Side-chain swaps in a minibinder against a sugar-phosphate isomerase

The target is a sugar-phosphate isomerase of the RpiB/LacA/LacB family, from Eubacteriales.

Target sequence: MKIAIASDASGFRLKEHVKQVLREAGHDVTDVGQQREDETVRYYEAGELLARAIQSGAYERGFVMCGSGAGVCMTAGKFRGVYAVACESEYTAAELRRITNANVMAMGEKVVTPAVAGRMALAFVDSGWCDGMTPDKAGMVHEGFARIREIERTQA

Its binding site is mostly helical and faces an 85-residue minibinder.

Starting binder sequence: MPKLSEAQIKERITENHRRLAATGRAEHLAAIFRLILRGKPTPGFRRFLRQLDRRFEEAAASGEIDPIDARDGRSFIQQWLKHAR

In silico complex, binder last:
Amino acid sequence: MKIAIASDASGFRLKEHVKQVLREAGHDVTDVGQQREDETVRYYEAGELLARAIQSGAYERGFVMCGSGAGVCMTAGKFRGVYAVACESEYTAAELRRITNANVMAMGEKVVTPAVAGRMALAFVDSGWCDGMTPDKAGMVHEGFARIREIERTQA
Amino acid sequence: MPKLSEAQIKERITENHRRLAATGRAEHLAAIFRLILRGKPTPGFRRFLRQLDRRFEEAAASGEIDPIDARDGRSFIQQWLKHAR
Repeated sequence: MKIAIASDASGFRLKEHVKQVLREAGHDVTDVGQQREDETVRYYEAGELLARAIQSGAYERGFVMCGSGAGVCMTAGKFRGVYAVACESEYTAAELRRITNANVMAMGEKVVTPAVAGRMALAFVDSGWCDGMTPDKAGMVHEGFARIREIERTQA
Repeated sequence: MPKLSEAQIKERITENHRRLAATGRAEHLAAIFRLILRGKPTPGFRRFLRQLDRRFEEAAASGEIDPIDARDGRSFIQQWLKHAR
């Protein structure tokens, strides 16, 4: 799977670990955020760089990290076609993907350990939208996404 | 709800696809999903849905339907075809 990843300075070490976990699992991971530990990339820069990568159509999923996960999630979510969710557990990583069609996961280096973040990342990429749902449930989920898309399209 | 024939379901889906292309409104895509759920997995209905999947792809390529909305429609059709075997 082609994956984009980014972090600010506060999420850099977590991002390096997740990048390694995903690459060891056989994914094609492109780092579009802070490249070196001594850089001073800000959370809104990382969020925008990741969102632009997703908007390009070159990547199926994205990961973005900061200290809490909140700033990068909020920033990435401002971009059309970017459906970012902040996540703090392996269980919710799979469920958020299944239900929301999220294409970007935000994580906080101060919130999750590297081991938990690695499992979260794998759960997110291994989960498909509406996996295991009945047709009726999937229809409701698809209708919900269509309504979110209309809200996005009609923002002033 | 009144019973609809397969032909009537196909006709209403086709009309909602046209209105989605004309207006971009989510209500038309939602209606397509509800109408598909009323259909039975007959060979004729399966052929119709495979044709609809290609029409979404074509409409996205031409700019008639937003590519994200087209992918939503295609994802549901493809999942329905796999599940309803």

The site runs along target residues Pro135 to Arg153, with the loop residues Trp129, Cys130 and Met133 alongside. The binder meets it mainly through helices 2 and 4. All structures and binding outcomes here come from computation, and none has been measured. Each trial makes one or two swaps in the baseline, the best design so far, and is compared with it.

Trial 1. What happens with R38Q/D72F, which removes a charge from binder helix 2 and puts an aromatic ring on helix 4? Result: The variant is expected to be a weaker binder. Binder Arg38 has no steady target contact, whereas Asp72 lies against target Trp129 and Phe145 and hydrogen-bonds to His142. Phenylalanine cannot supply a side-chain hydrogen bond, a plausible cost, but the variant cannot be placed reliably and neither swap is tested alone. The baseline stays.

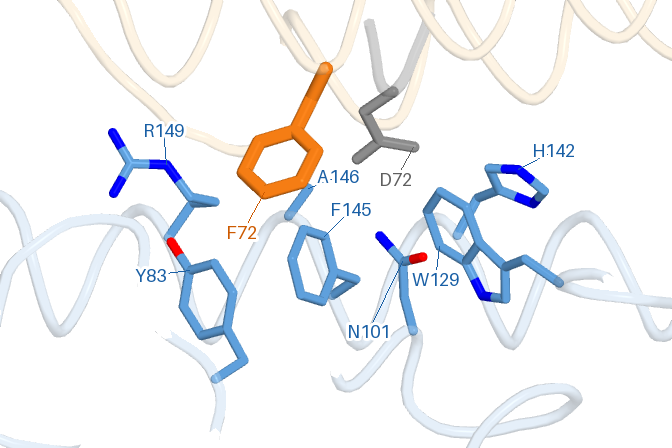
D72F near target Trp129, His142 and Phe145, with the old side chain gray, the new one orange and target residues blue. The close-ups each come from a single predicted structure, whose polar contacts are dashed; the description keeps to bonds found in a majority of the models.

Trial 2. Can methionine stand in for a ring on helix 4, as in F76M? Result: A weaker binder is expected, so the swap is dropped. Binder Phe76 covers target Ala138, Gly139 and His142. The methionine variant's position is uncertain, but alanine and glycine leave a shallow surface that probably suits a broad, rigid ring better than a flexible chain.

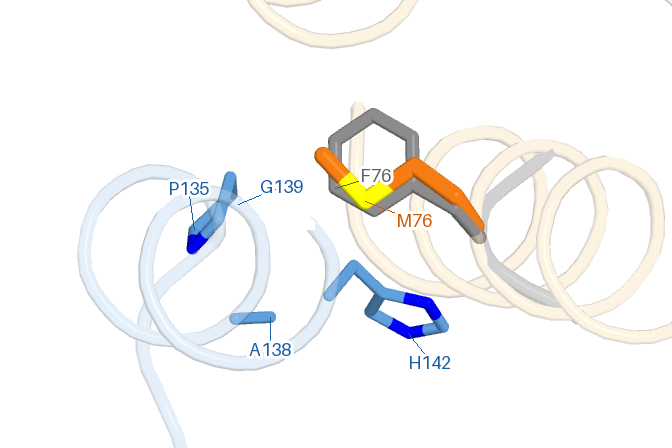
F76M laid onto the baseline's pose, near target Ala138, Gly139 and His142.

Trial 3. How does shortening a helix 2 side chain with L37V play out? Result: Predicted binding is about the same, and the baseline stands. Binder Leu37 touches target Pro135 and Asp136, while valine reaches only Asp136. Binder Trp80 now meets that proline, which may make up the difference.

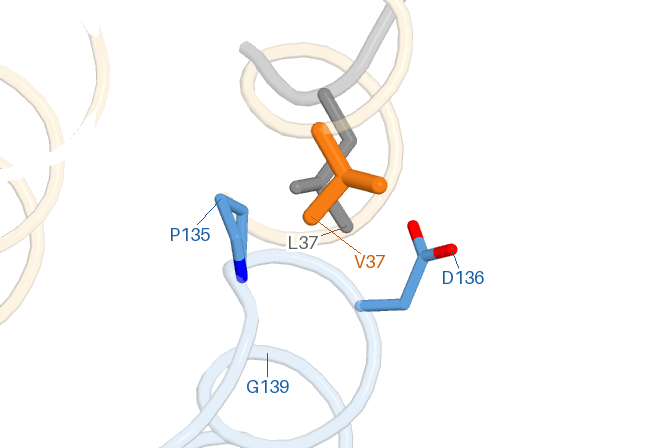
L37V beside target Pro135 and Asp136.

Trial 4. What if I68Q/F76N puts polar amides on helix 4? Result: This design is expected to be a much weaker binder and is set aside. In the baseline, binder Ile68 rests against target Phe145 and Arg149, and binder Phe76 covers the patch around target Gly139. No dependable model of the new complex emerges. Lost hydrophobic packing is a likely cause, though each swap's share is unknown.

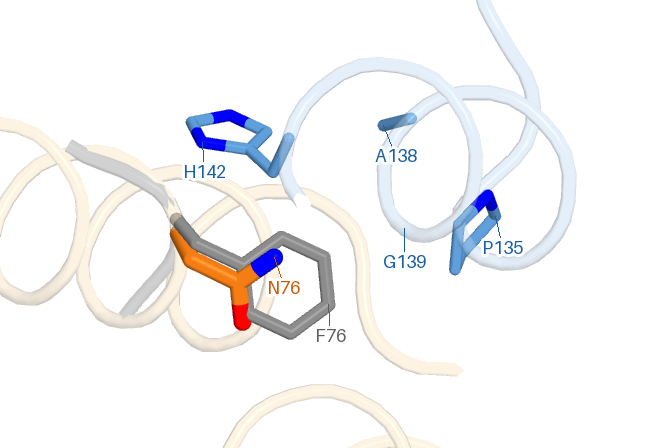
F76N laid onto the baseline's pose, near target Ala138, Gly139 and His142.

Trial 5. What does Q79H do, farther along helix 4? Result: It is expected to make a much stronger binder, and it enters the baseline. Binder Gln79 only grazes the target around Trp129, Cys130 and Ala138. Histidine settles against target Cys130, Met133 and Ala138 and hydrogen-bonds to the Met133 backbone. A compact ring with polar nitrogens seems to serve this loop by packing and bonding at once.

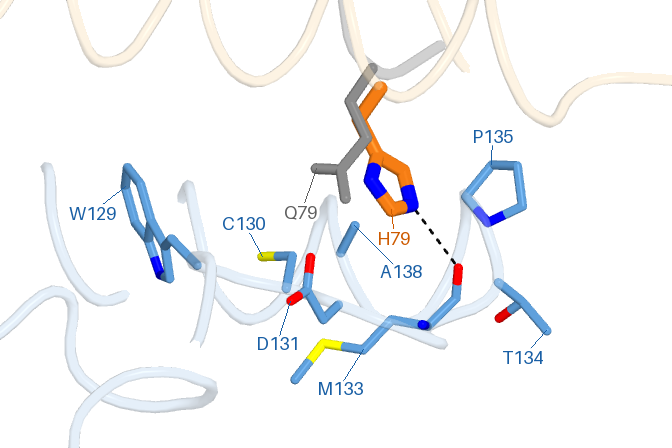
Q79H among target Cys130, Met133 and Ala138.

Trial 6. How does the binder fare with two fewer acids, through E27W/D66T? Result: The prediction is a much weaker binder, and neither swap is kept. Binder Glu27, on helix 2, only brushes target Arg147 and Glu150, while the binder's loop residue Asp66 forms salt bridges with target Arg80 and Arg149. Threonine cannot pair charges, which may explain the loss. Without a trustworthy pose, however, the bulky tryptophan remains a suspect too.

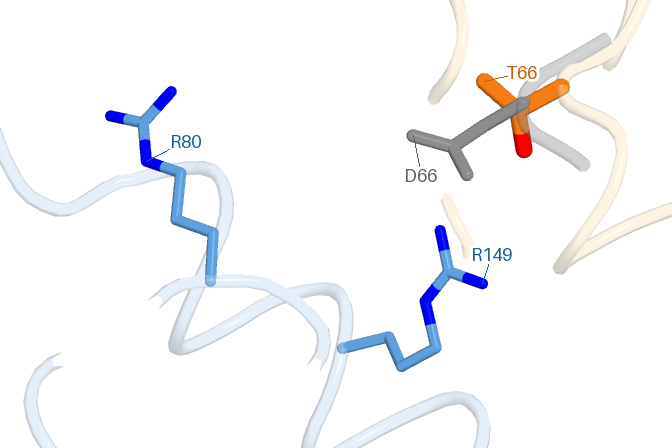
D66T beside target Arg80 and Arg149.

Trial 7. What comes of trading charges for amides in R12Q/D72N? Result: The pair is expected to give a stronger binder, and both swaps join the baseline. Binder position 12, on helix 1, has no steady target contact before or after. Binder Asn72 keeps target Phe145, leaves Trp129 and hydrogen-bonds to the His142 backbone, while binder Ser75 and the Phe76 backbone gain hydrogen bonds to that histidine. This rearranged network may help, but the trial does not separate the swaps.

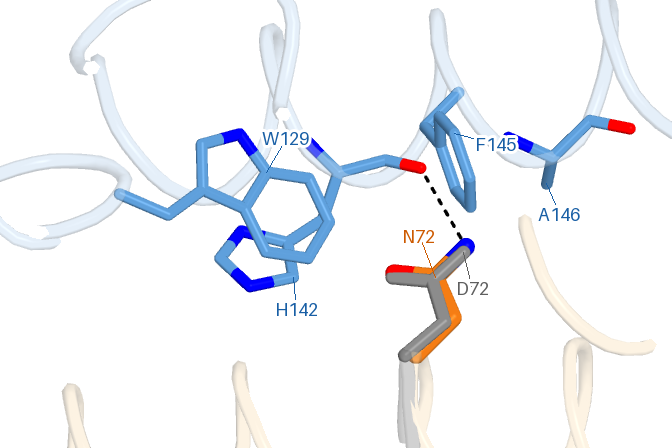
D72N near target Trp129, His142 and Phe145.

Trial 8. What follows from the longer side chains of L37M/N72E? Result: A much weaker binder is expected, leaving the baseline unchanged. Binder Leu37 sits on target Pro135 and Asp136, and binder Asn72 bonds to the backbone of target His142. Glutamate may be too long for that arrangement, but the new contacts cannot be modelled with confidence, and methionine could contribute.

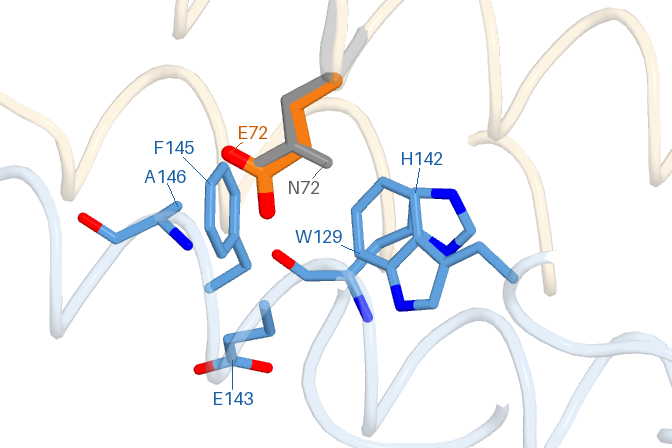
N72E laid onto the baseline's pose, near target His142, Glu143 and Phe145.

Trial 9. What does added bulk on helix 2 do in A30I? Result: The variant is expected to be a stronger binder and becomes the baseline. Binder Ala30 touches only target Glu143, whereas isoleucine also reaches Ala146 and Arg147. It probably fills spare room along the target helix, where even charged residues offer nonpolar stems to lean on.

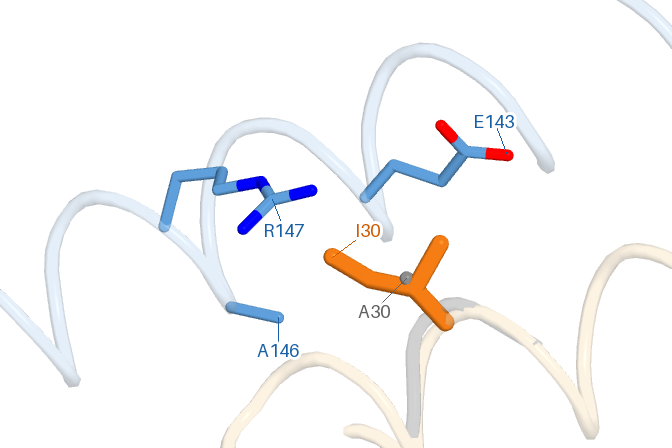
A30I against target Glu143, Ala146 and Arg147.

Trial 10. How much do the charges removed by R25T/D69I matter? Result: Expected binding is essentially unchanged, and the baseline holds. Binder loop position 25 skims target Glu150 with either residue. On helix 4, Asp69 forms salt bridges with target Arg149 and Arg153, while isoleucine simply lies against Arg153. Packing may offset the lost bridges, or they may add little in competition with water.

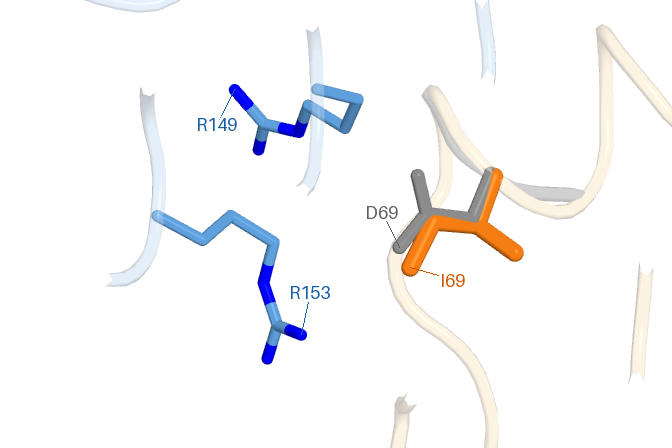
D69I beside target Arg149 and Arg153.

Trial 11. What if S75W/H83V makes helix 4 more hydrophobic? Result: This one is expected to be a weaker binder and is not carried forward. Binder Ser75 touches target Trp129 and hydrogen-bonds to His142; tryptophan gives up that bond and contacts target Asn101 and Trp129. Binder position 83 keeps target Pro135. Elsewhere, binder Phe76 loses its backbone bond to target His142 and binder His79 loses its packing against target Met133, although binder Asn72 gains bonds to that target histidine. The large ring may disturb its neighbors, but valine's part is not isolated.

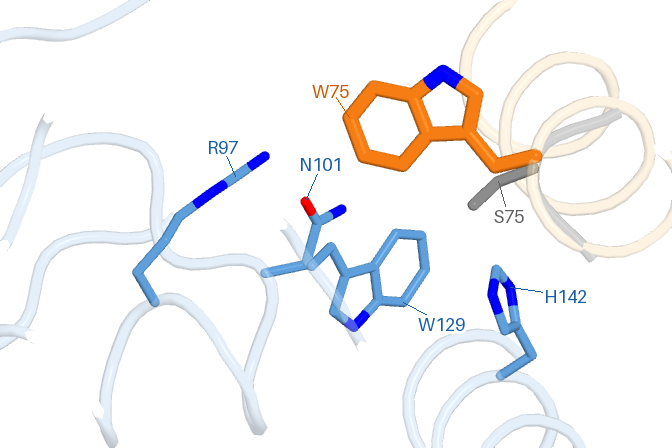
S75W near target Asn101, Trp129 and His142.

Trial 12. How does a small amide compare with a ring on helix 2, in F33N? Result: The swap is expected to yield a weaker binder, so the baseline remains. Binder Phe33 lies across target His142 and Glu143, whereas asparagine hardly reaches His142. Binder Leu37 loses target Asp136, binder Asn72 shifts its packing from target Phe145 to His142, and binder Arg34 comes near the like charge of target Arg147. The ring may therefore help seat the wider interface.

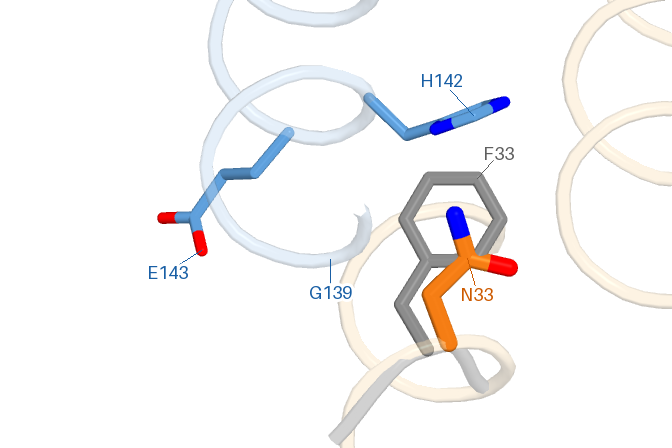
F33N near target Gly139, His142 and Glu143.

Trial 13. What happens when aspartate returns as part of N72D/H83N? Result: Neither a stronger nor a weaker binder is expected, and the baseline is retained. Binder Asp72 regains target Trp129 and its earlier bonds to His142, while binder Ser75 and Phe76 lose their hydrogen bonds to that histidine. Binder Asn83 touches target Pro135 as His83 does. Both networks appear workable, which cautions against crediting Asn72 alone for trial 7.

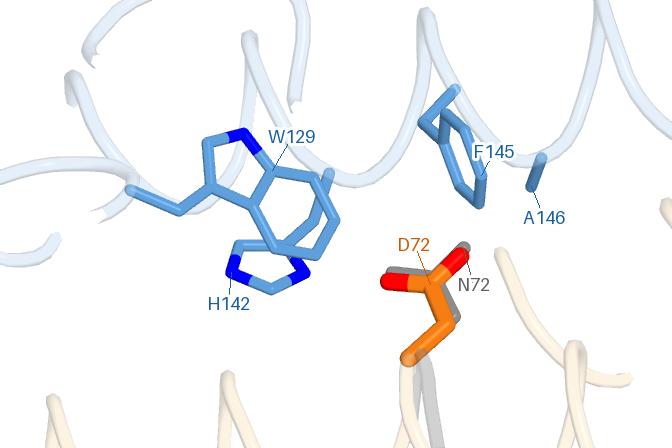
N72D near target Trp129, His142 and Phe145.

Trial 14. What does a larger ring bring in H79Y? Result: Tyrosine is expected to make a weaker binder, and histidine stays. Binder Tyr79 still touches target Cys130 and Ala138 and bonds to the Met133 backbone, but no longer packs against Met133. Binder His83 also loses target Pro135. Since the hydrogen bond survives, the ring's fit probably makes the difference.

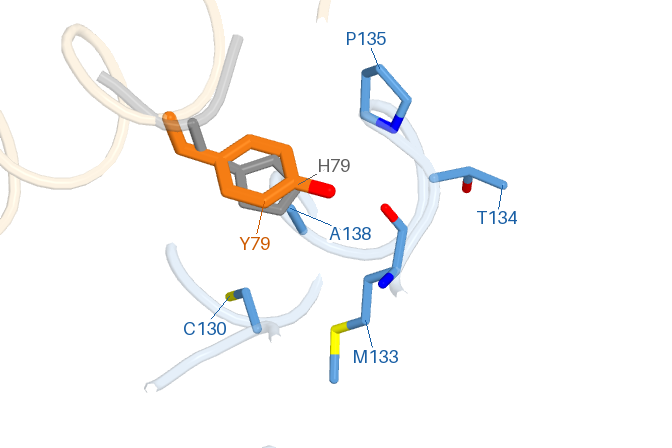
H79Y among target Cys130, Met133, Pro135 and Ala138.

Trial 15. Does lengthening a loop acid with D66E change anything? Result: The variant is expected to bind about as well as the baseline, which stays. Binder Asp66 at this stage pairs with target Arg149, and glutamate reaches target Arg80 as well. The added salt bridge brings no clear predicted gain, and the contacts do not say why.

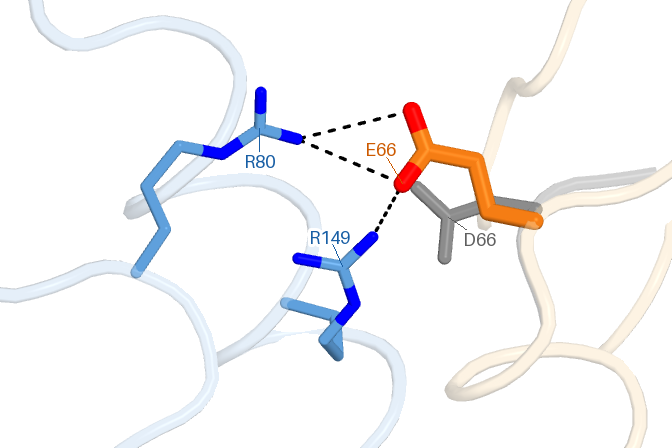
D66E beside target Arg80 and Arg149.

The best design overall is the baseline set in trial 9. It carries R12Q/A30I/D72N/Q79H and is expected to be a much stronger binder than the start, with a confidently modelled interface.

Final binder sequence: MPKLSEAQIKEQITENHRRLAATGRAEHLIAIFRLILRGKPTPGFRRFLRQLDRRFEEAAASGEIDPIDARNGRSFIQHWLKHAR

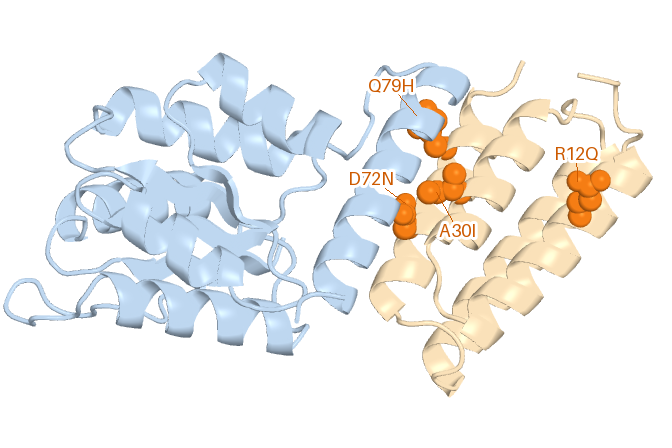
The whole final complex, target pale blue and binder pale orange, with side chains that differ from the start as orange spheres.

What, then, does this target want? The predictions favor close-fitting side chains on both contacting helices of the binder. The clearest evidence supports histidine at binder position 79, against the target's Met133 loop, and isoleucine at 30, against target Glu143, Ala146 and Arg147. Phenylalanines at binder positions 33 and 76 are favored around target His142. Paired swaps suggest, less firmly, a short polar residue at binder position 72, serine at 75, a hydrophobic residue at 68 and an acid at 66, where either length serves opposite target Arg149.

The predictions tolerate valine at binder position 37 and, within the pairs tried, isoleucine at 69 and asparagine at 83. They disfavor asparagine at 33, methionine at 76 and tyrosine at 79, along with designs that enlarge 72 or 75 or remove the acid at 66. Overall, they favor a side chain that fits its patch over one that merely adds bulk or a salt bridge.